# Mutating a nanobody against a Streptomyces DUF6968 protein

The target is a DUF6968 domain-containing protein from Streptomyces, possibly just one domain of it. Its binding site spans a helical face, a neighbouring strand and nearby loops.

Target sequence: MKNHAVIATRRLEAVARDGATFPVTLQLGAPYPDPDPAGDWICPCRLDGLSETTYEIHGVDGIQALALAADVLGSRLTEAAQDRGLTFTWGGESGLSASEVLLRPHTAGR

Starting nanobody: EVQLVESGGGLVQPGGSLRLSCAASGRTYQLYAMGWFRQAPGQEREFVALIRLRSGSTDYSDSAKGRFTISRDNAKNTVYLQMNSLKPEDTGVYFCAAMITKSLDDAYWGQGTQVTVSS

Predicted starting complex, target first:
């Protein structure tokens, strides 16, 4: 990975079918230009606790690469929930979907 | 998540042609590339062809070059593999792959379509 500076994180708890819990940390890295010819940008992202993979997400520019990387983090959580029977909590809030994890504020008073 | 459905396989004589189709649905905007892989009985799945969805650039295995063409329909989330000059060694199950990154480790795969090249 050519540029792997982490620019944003979120810590979640995963809950397995048997009730076991473990931390999952979402990470987004700084977008960088693809060293191969094509003019793409790459945003690295990770789901520490679910995978050892650093996903190198391509976009036409740094904005698109970043947006797509965040979306991939959400879709990977949804797939893990479906395939592995996991649920996720964030700040005491449970049953989170991919969009709830990334885009919704915490439920708070008005 | 991305769902893939292949079609177009069948039985063909050596020297014949087939056109495979792969229709993608779901979060297709996340995809970096789509491609075709094949597997003969008792063999490892091997690369055939790849198209990068944003640039349109393509890659082919040595066995596919000059005989096979990968293309896409810009109005649909569908890629095609035109296979010409088919040989018995092209026989196998052809799988569509949809890739979020350059790596296959997290690719989505279709169910496969059988191609048989036999007299």

Nothing here is measured: structures and outcomes alike are computed predictions. Numbering runs sequentially along each chain rather than by an antibody scheme. Each step mutates the template, the best nanobody so far.

## Step 1: D to E at position 106

Problem: Does D to E at position 106 push predicted affinity up or down?

Solution: Neither, it seems. In CDR3, both acids hydrogen bond to target Y55 and, through backbone, to R76. The longer E106 also reaches target S51 and T53 but stops resting against R76. The template stays.

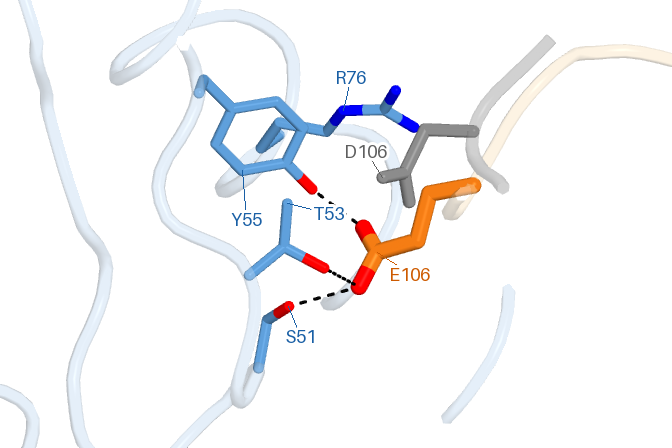
D to E at position 106 near target S51, T53, Y55 and R76, with the old side chain gray, the new orange and target residues blue. These views use one predicted model apiece and draw its polar contacts as dashes; the text follows the consensus of the predictions, so the two can differ.

## Step 2: I to D at position 100

Problem: Is I to D at position 100 predicted to improve on the template?

Solution: No, it is a large step backward. I100 in CDR3 lies against target V72, whereas the mutant cannot be placed reliably. Burying a charge against a hydrophobic surface is probably costly.

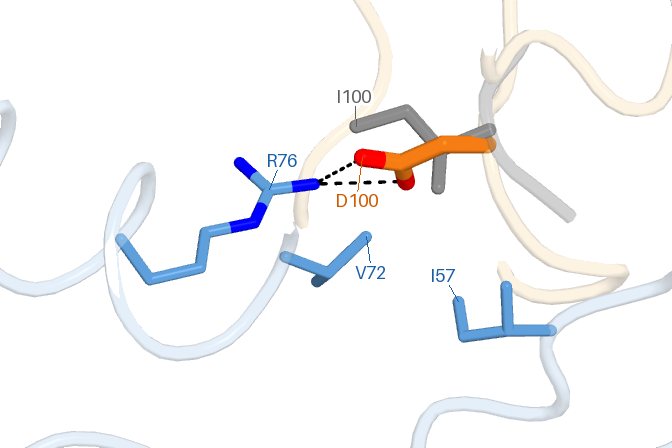
I to D at position 100, with target I57, V72 and R76.

## Step 3: Q to W at position 30

Problem: Is Q to W at position 30 worth pursuing?

Solution: Not for predicted binding, which is about unchanged. Q30 in CDR1 hydrogen bonds to target D71 and S75 and touches V72. W30 lies against all three but bonds only to D71, so added surface may offset the lost bond. The template stays.

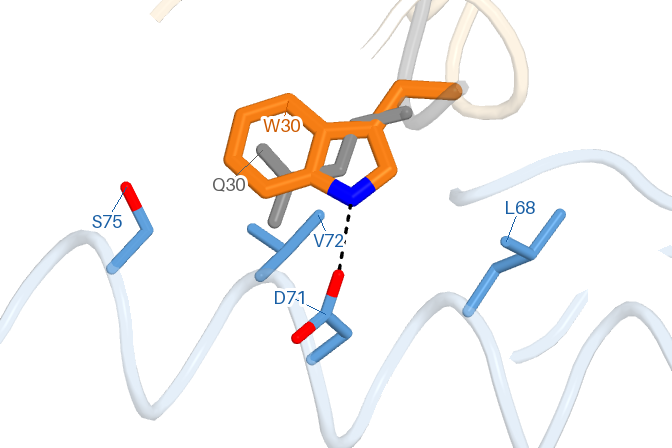
Q to W at position 30, with target L68, D71, V72 and S75.

## Step 4: R to Y at position 54

Problem: How would you describe the impact of R to Y at position 54 on predicted binding?

Solution: Negative, most likely. Both CDR2 residues hydrogen bond to the backbone of target H58, and the ring adds contact with H58, G59 and V60. These contacts do not explain the drop, though arginine's charge may suit the nearby target D40.

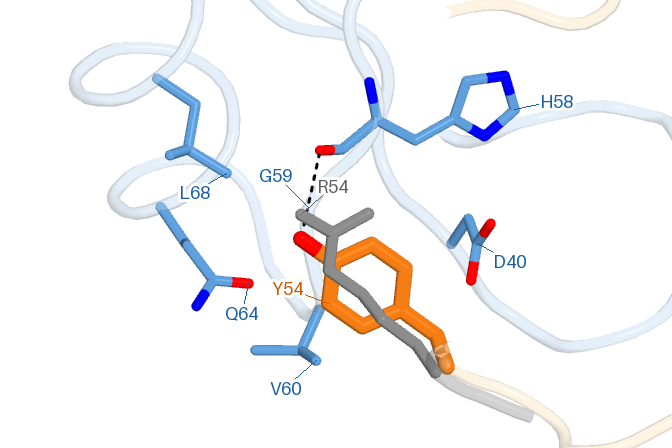
R to Y at position 54, with target D40, H58, G59 and V60.

## Step 5: A to T at position 107

Problem: Should A to T at position 107 be avoided?

Solution: As a single mutation, yes: predicted binding drops. Neither CDR3 residue steadily touches the target. The neighbouring D106 loses its hydrogen bonds to target Y55 and R76, suggesting a loop shift, but the cause is uncertain.

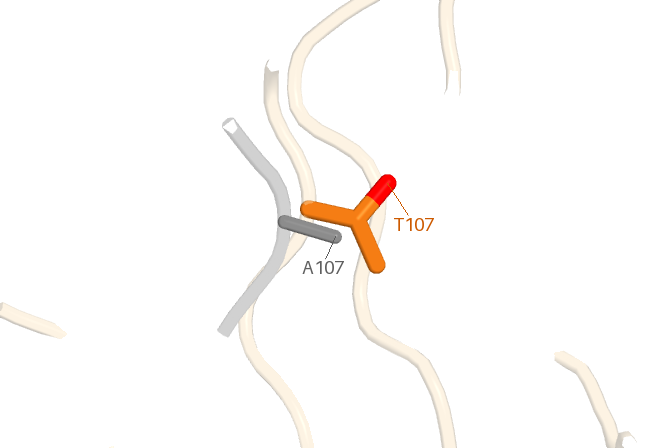
A to T at position 107, with no target residue close enough to draw.

## Step 6: Y to N at position 32

Problem: Does Y to N at position 32 move predicted affinity up or down?

Solution: Down, sharply. Y32 in CDR1 rests against target H58, and the mutant has no dependable modelled arrangement. Small, polar asparagine probably cannot replace the ring's broad surface.

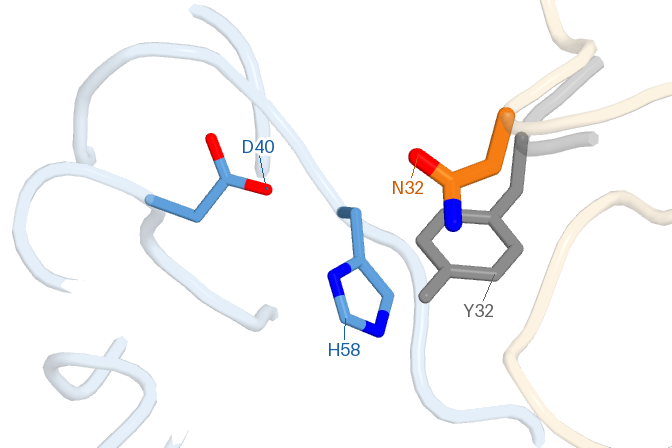
Y to N at position 32, with target D40 and H58.

## Step 7: I to L at position 100

Problem: Is I to L at position 100 predicted to beat the template?

Solution: Yes, an improvement. L100 keeps the contact with target V72 and also reaches I57. Leucine branches farther from the backbone, which may fit this hydrophobic patch better. Elsewhere, the binder's R54 gains contacts while D106 loses hydrogen bonds. This becomes the template.

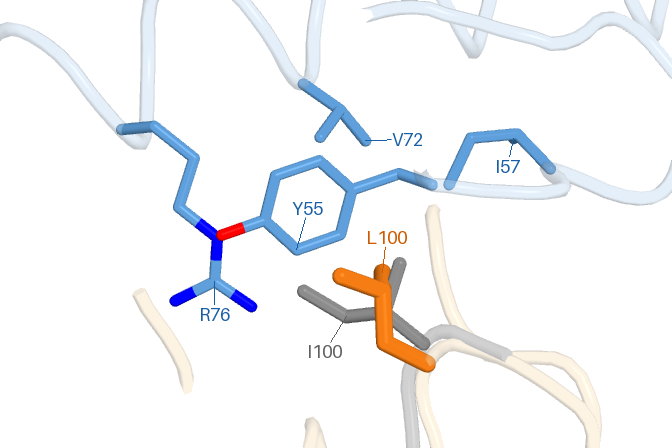
I to L at position 100, with target Y55, I57, V72 and R76.

## Step 8: Q to Y at position 30

Problem: Is Q to Y at position 30 worth pursuing?

Solution: No, it is predicted to bind far worse. Y30 touches target L68, V72 and S75 and keeps the hydrogen bond to S75, but loses the one to D71. Since the larger tryptophan keeps that bond and is tolerated, the bond may matter more than size.

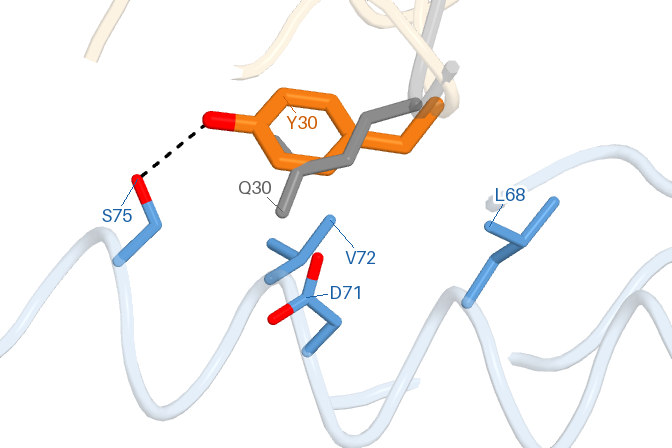
Q to Y at position 30, with target L68, D71, V72 and S75.

## Step 9: Y to D at position 29

Problem: What is the impact of Y to D at position 29 on predicted binding?

Solution: Most likely negative. Y29 in CDR1 lies against target L68 and D71 and hydrogen bonds to D71. D29 instead puts a negative charge beside that acid, which probably repels it.

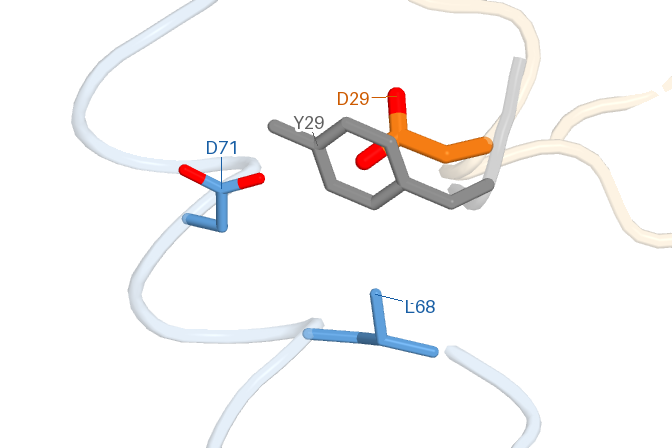
Y to D at position 29, with target L68 and D71.

## Step 10: S to R at position 55

Problem: Should S to R at position 55 be avoided?

Solution: No, it boosts predicted binding. S55 in CDR2 has no lasting target contact. R55 forms a salt bridge with target D40 and hydrogen bonds to the backbone of A38 and G39. Its length and charge appear to suit this acidic loop, and it joins the template.

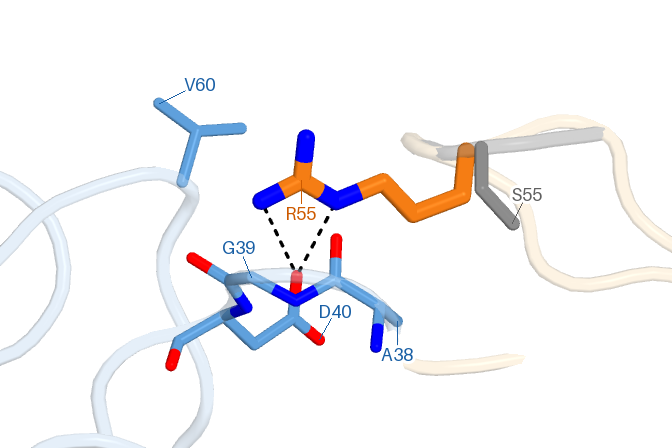
S to R at position 55, with target A38, G39, D40 and V60.

## Step 11: R to K at position 27, S to H at 57, A to T at 107, Y to A at 108

Problem: Do these four mutations together push predicted affinity up or down?

Solution: Up. In CDR1, the template's R27 only rests against target S75, whereas K27 hydrogen bonds to it and forms a salt bridge with D71. In CDR2, H57 touches target A38, which S57 does not. T107 stays clear of the target, and A108 gives up tyrosine's hydrogen bond to target E79.

No single mutation can take the credit. All four enter the template, including T107, which is unfavorable alone in step 5.

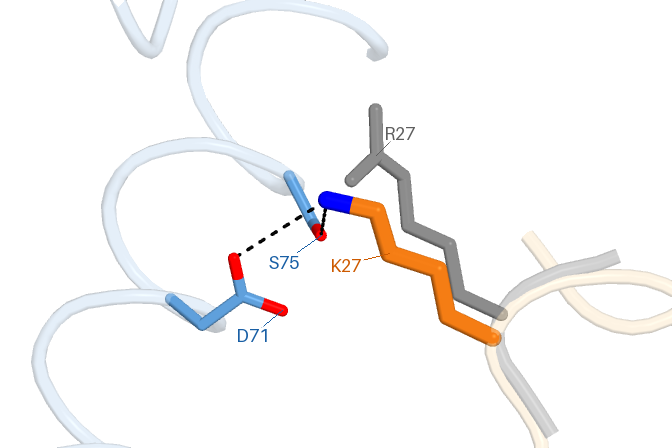
R to K at position 27, with target D71 and S75.

## Step 12: K to M at position 27

Problem: Is K to M at position 27 a predicted improvement on the template?

Solution: No, a large setback. Methionine is similarly long but uncharged, and loses both the salt bridge to target D71 and the hydrogen bond to S75. The binder's Q30 also lets go of D71. Positive charge seems important here.

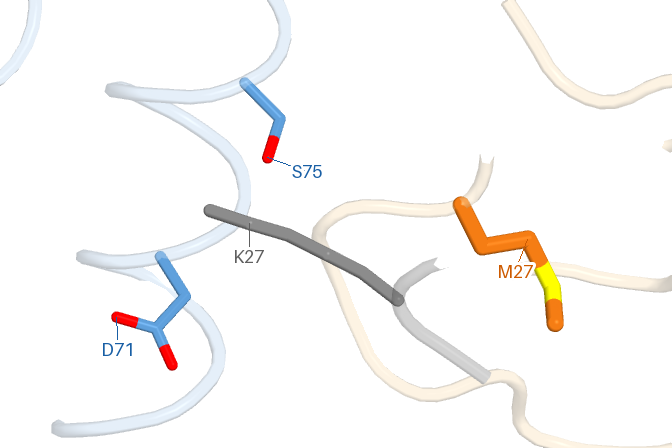
K to M at position 27, with target D71 and S75.

## Step 13: Y to S at position 29

Problem: Is Y to S at position 29 worth pursuing?

Solution: Not for binding, which is predicted to stay about level. S29 only grazes target L68 and loses tyrosine's contacts with D71. The ring thus seems dispensable, which points to charge as the trouble in step 9. The template keeps Y29.

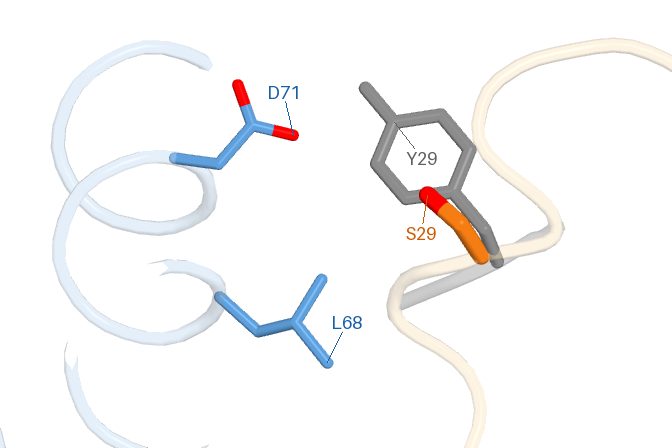
Y to S at position 29, with target L68 and D71.

## Step 14: K to R at position 27, Q to S at 30, R to S at 55, L to I at 100

Problem: How would you describe the combined impact of these mutations on predicted binding?

Solution: Strongly negative, most likely. The model finds no convincing placement. In the template, K27 and Q30 hold target D71 and S75, R55 grips the D40 loop, and L100 meets target Y55, I57 and V72. Disturbing all these regions may be too much, but no one mutation can be blamed.

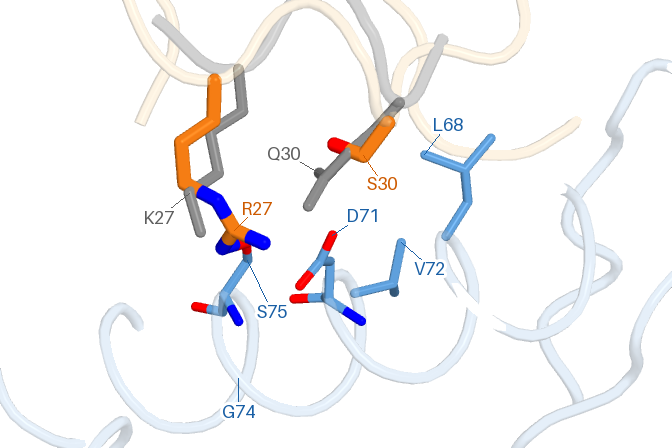
K to R at position 27 and Q to S at position 30, with target L68, D71, V72, G74 and S75.

## Step 15: R to H at position 52

Problem: Should R to H at position 52 be avoided?

Solution: Yes, predicted binding falls. R52 in CDR2 merely brushes target A38, and H52 makes no stable contact. The binder's R54 also slips off target D40 and H58, so R52 may support the loop or supply useful charge.

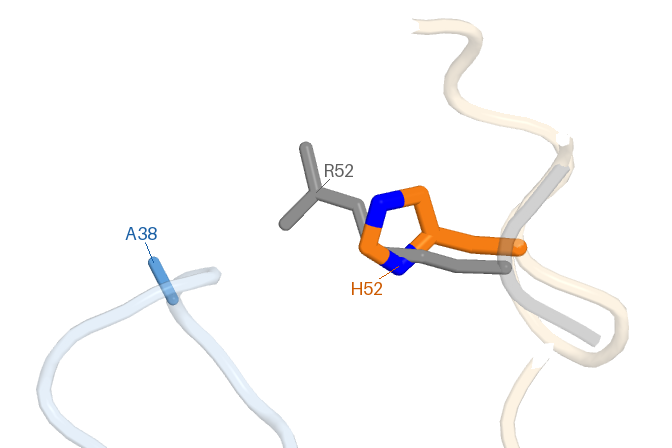
R to H at position 52, with target A38.

## Step 16: R to P at position 55

Problem: Does R to P at position 55 send predicted affinity up or down?

Solution: Down. Proline loses the salt bridge to target D40 and the hydrogen bonds to the backbone of A38, G39 and V60. The binder's R52 takes over a bridge to D40, apparently without making up the loss. Like serine, proline lacks arginine's reach and charge.

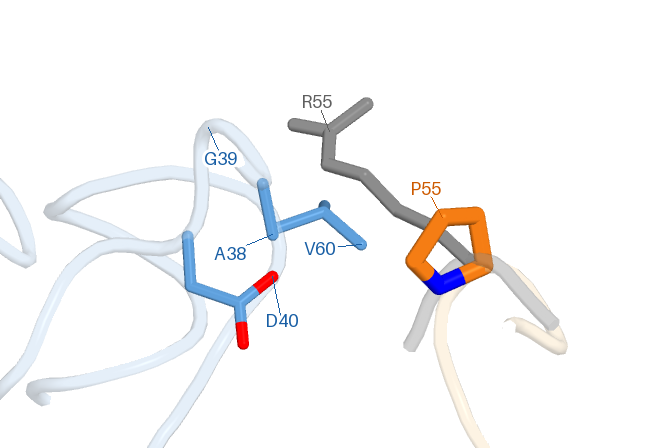
R to P at position 55, with target A38, G39, D40 and V60.

## The resulting nanobody

The best design is the step 11 template, carrying K27, R55, H57, L100, T107 and A108. It is predicted to bind far better than the start, with a confidently modelled interface.

Final sequence: EVQLVESGGGLVQPGGSLRLSCAASGKTYQLYAMGWFRQAPGQEREFVALIRLRRGHTDYSDSAKGRFTISRDNAKNTVYLQMNSLKPEDTGVYFCAAMLTKSLDDTAWGQGTQVTVSS

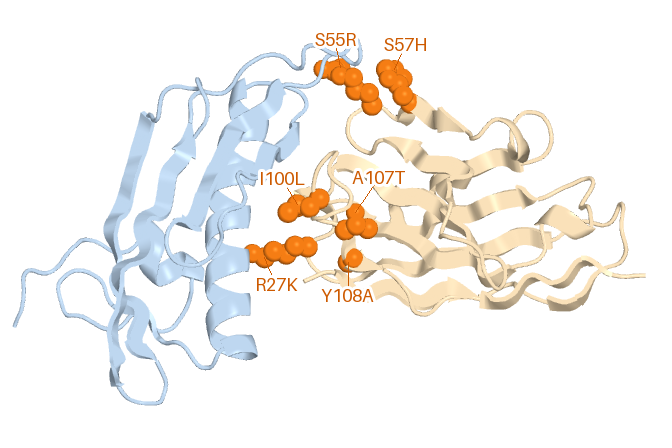
The whole final complex, with the target pale blue, the binder pale orange and side chains that differ from the start as orange spheres.

## What this target wants

The predictions favor positive side chains facing the target's acids: K27 at D71, R55 at D40, and the unmutated K102 at D34 and D36. They also favor keeping the binder's R52 and R54.

Between these sites, they favor hydrophobic L100 against target Y55, I57 and V72, and aromatic Y32 against target H58. Position 30 appears to need a hydrogen bond donor that reaches target D71, while position 29 tolerates serine and position 106 either acid.

The predictions argue against acids at binder positions 29 and 100, tyrosine at 30, asparagine at 32, and removing the positive charge at 27 or 55.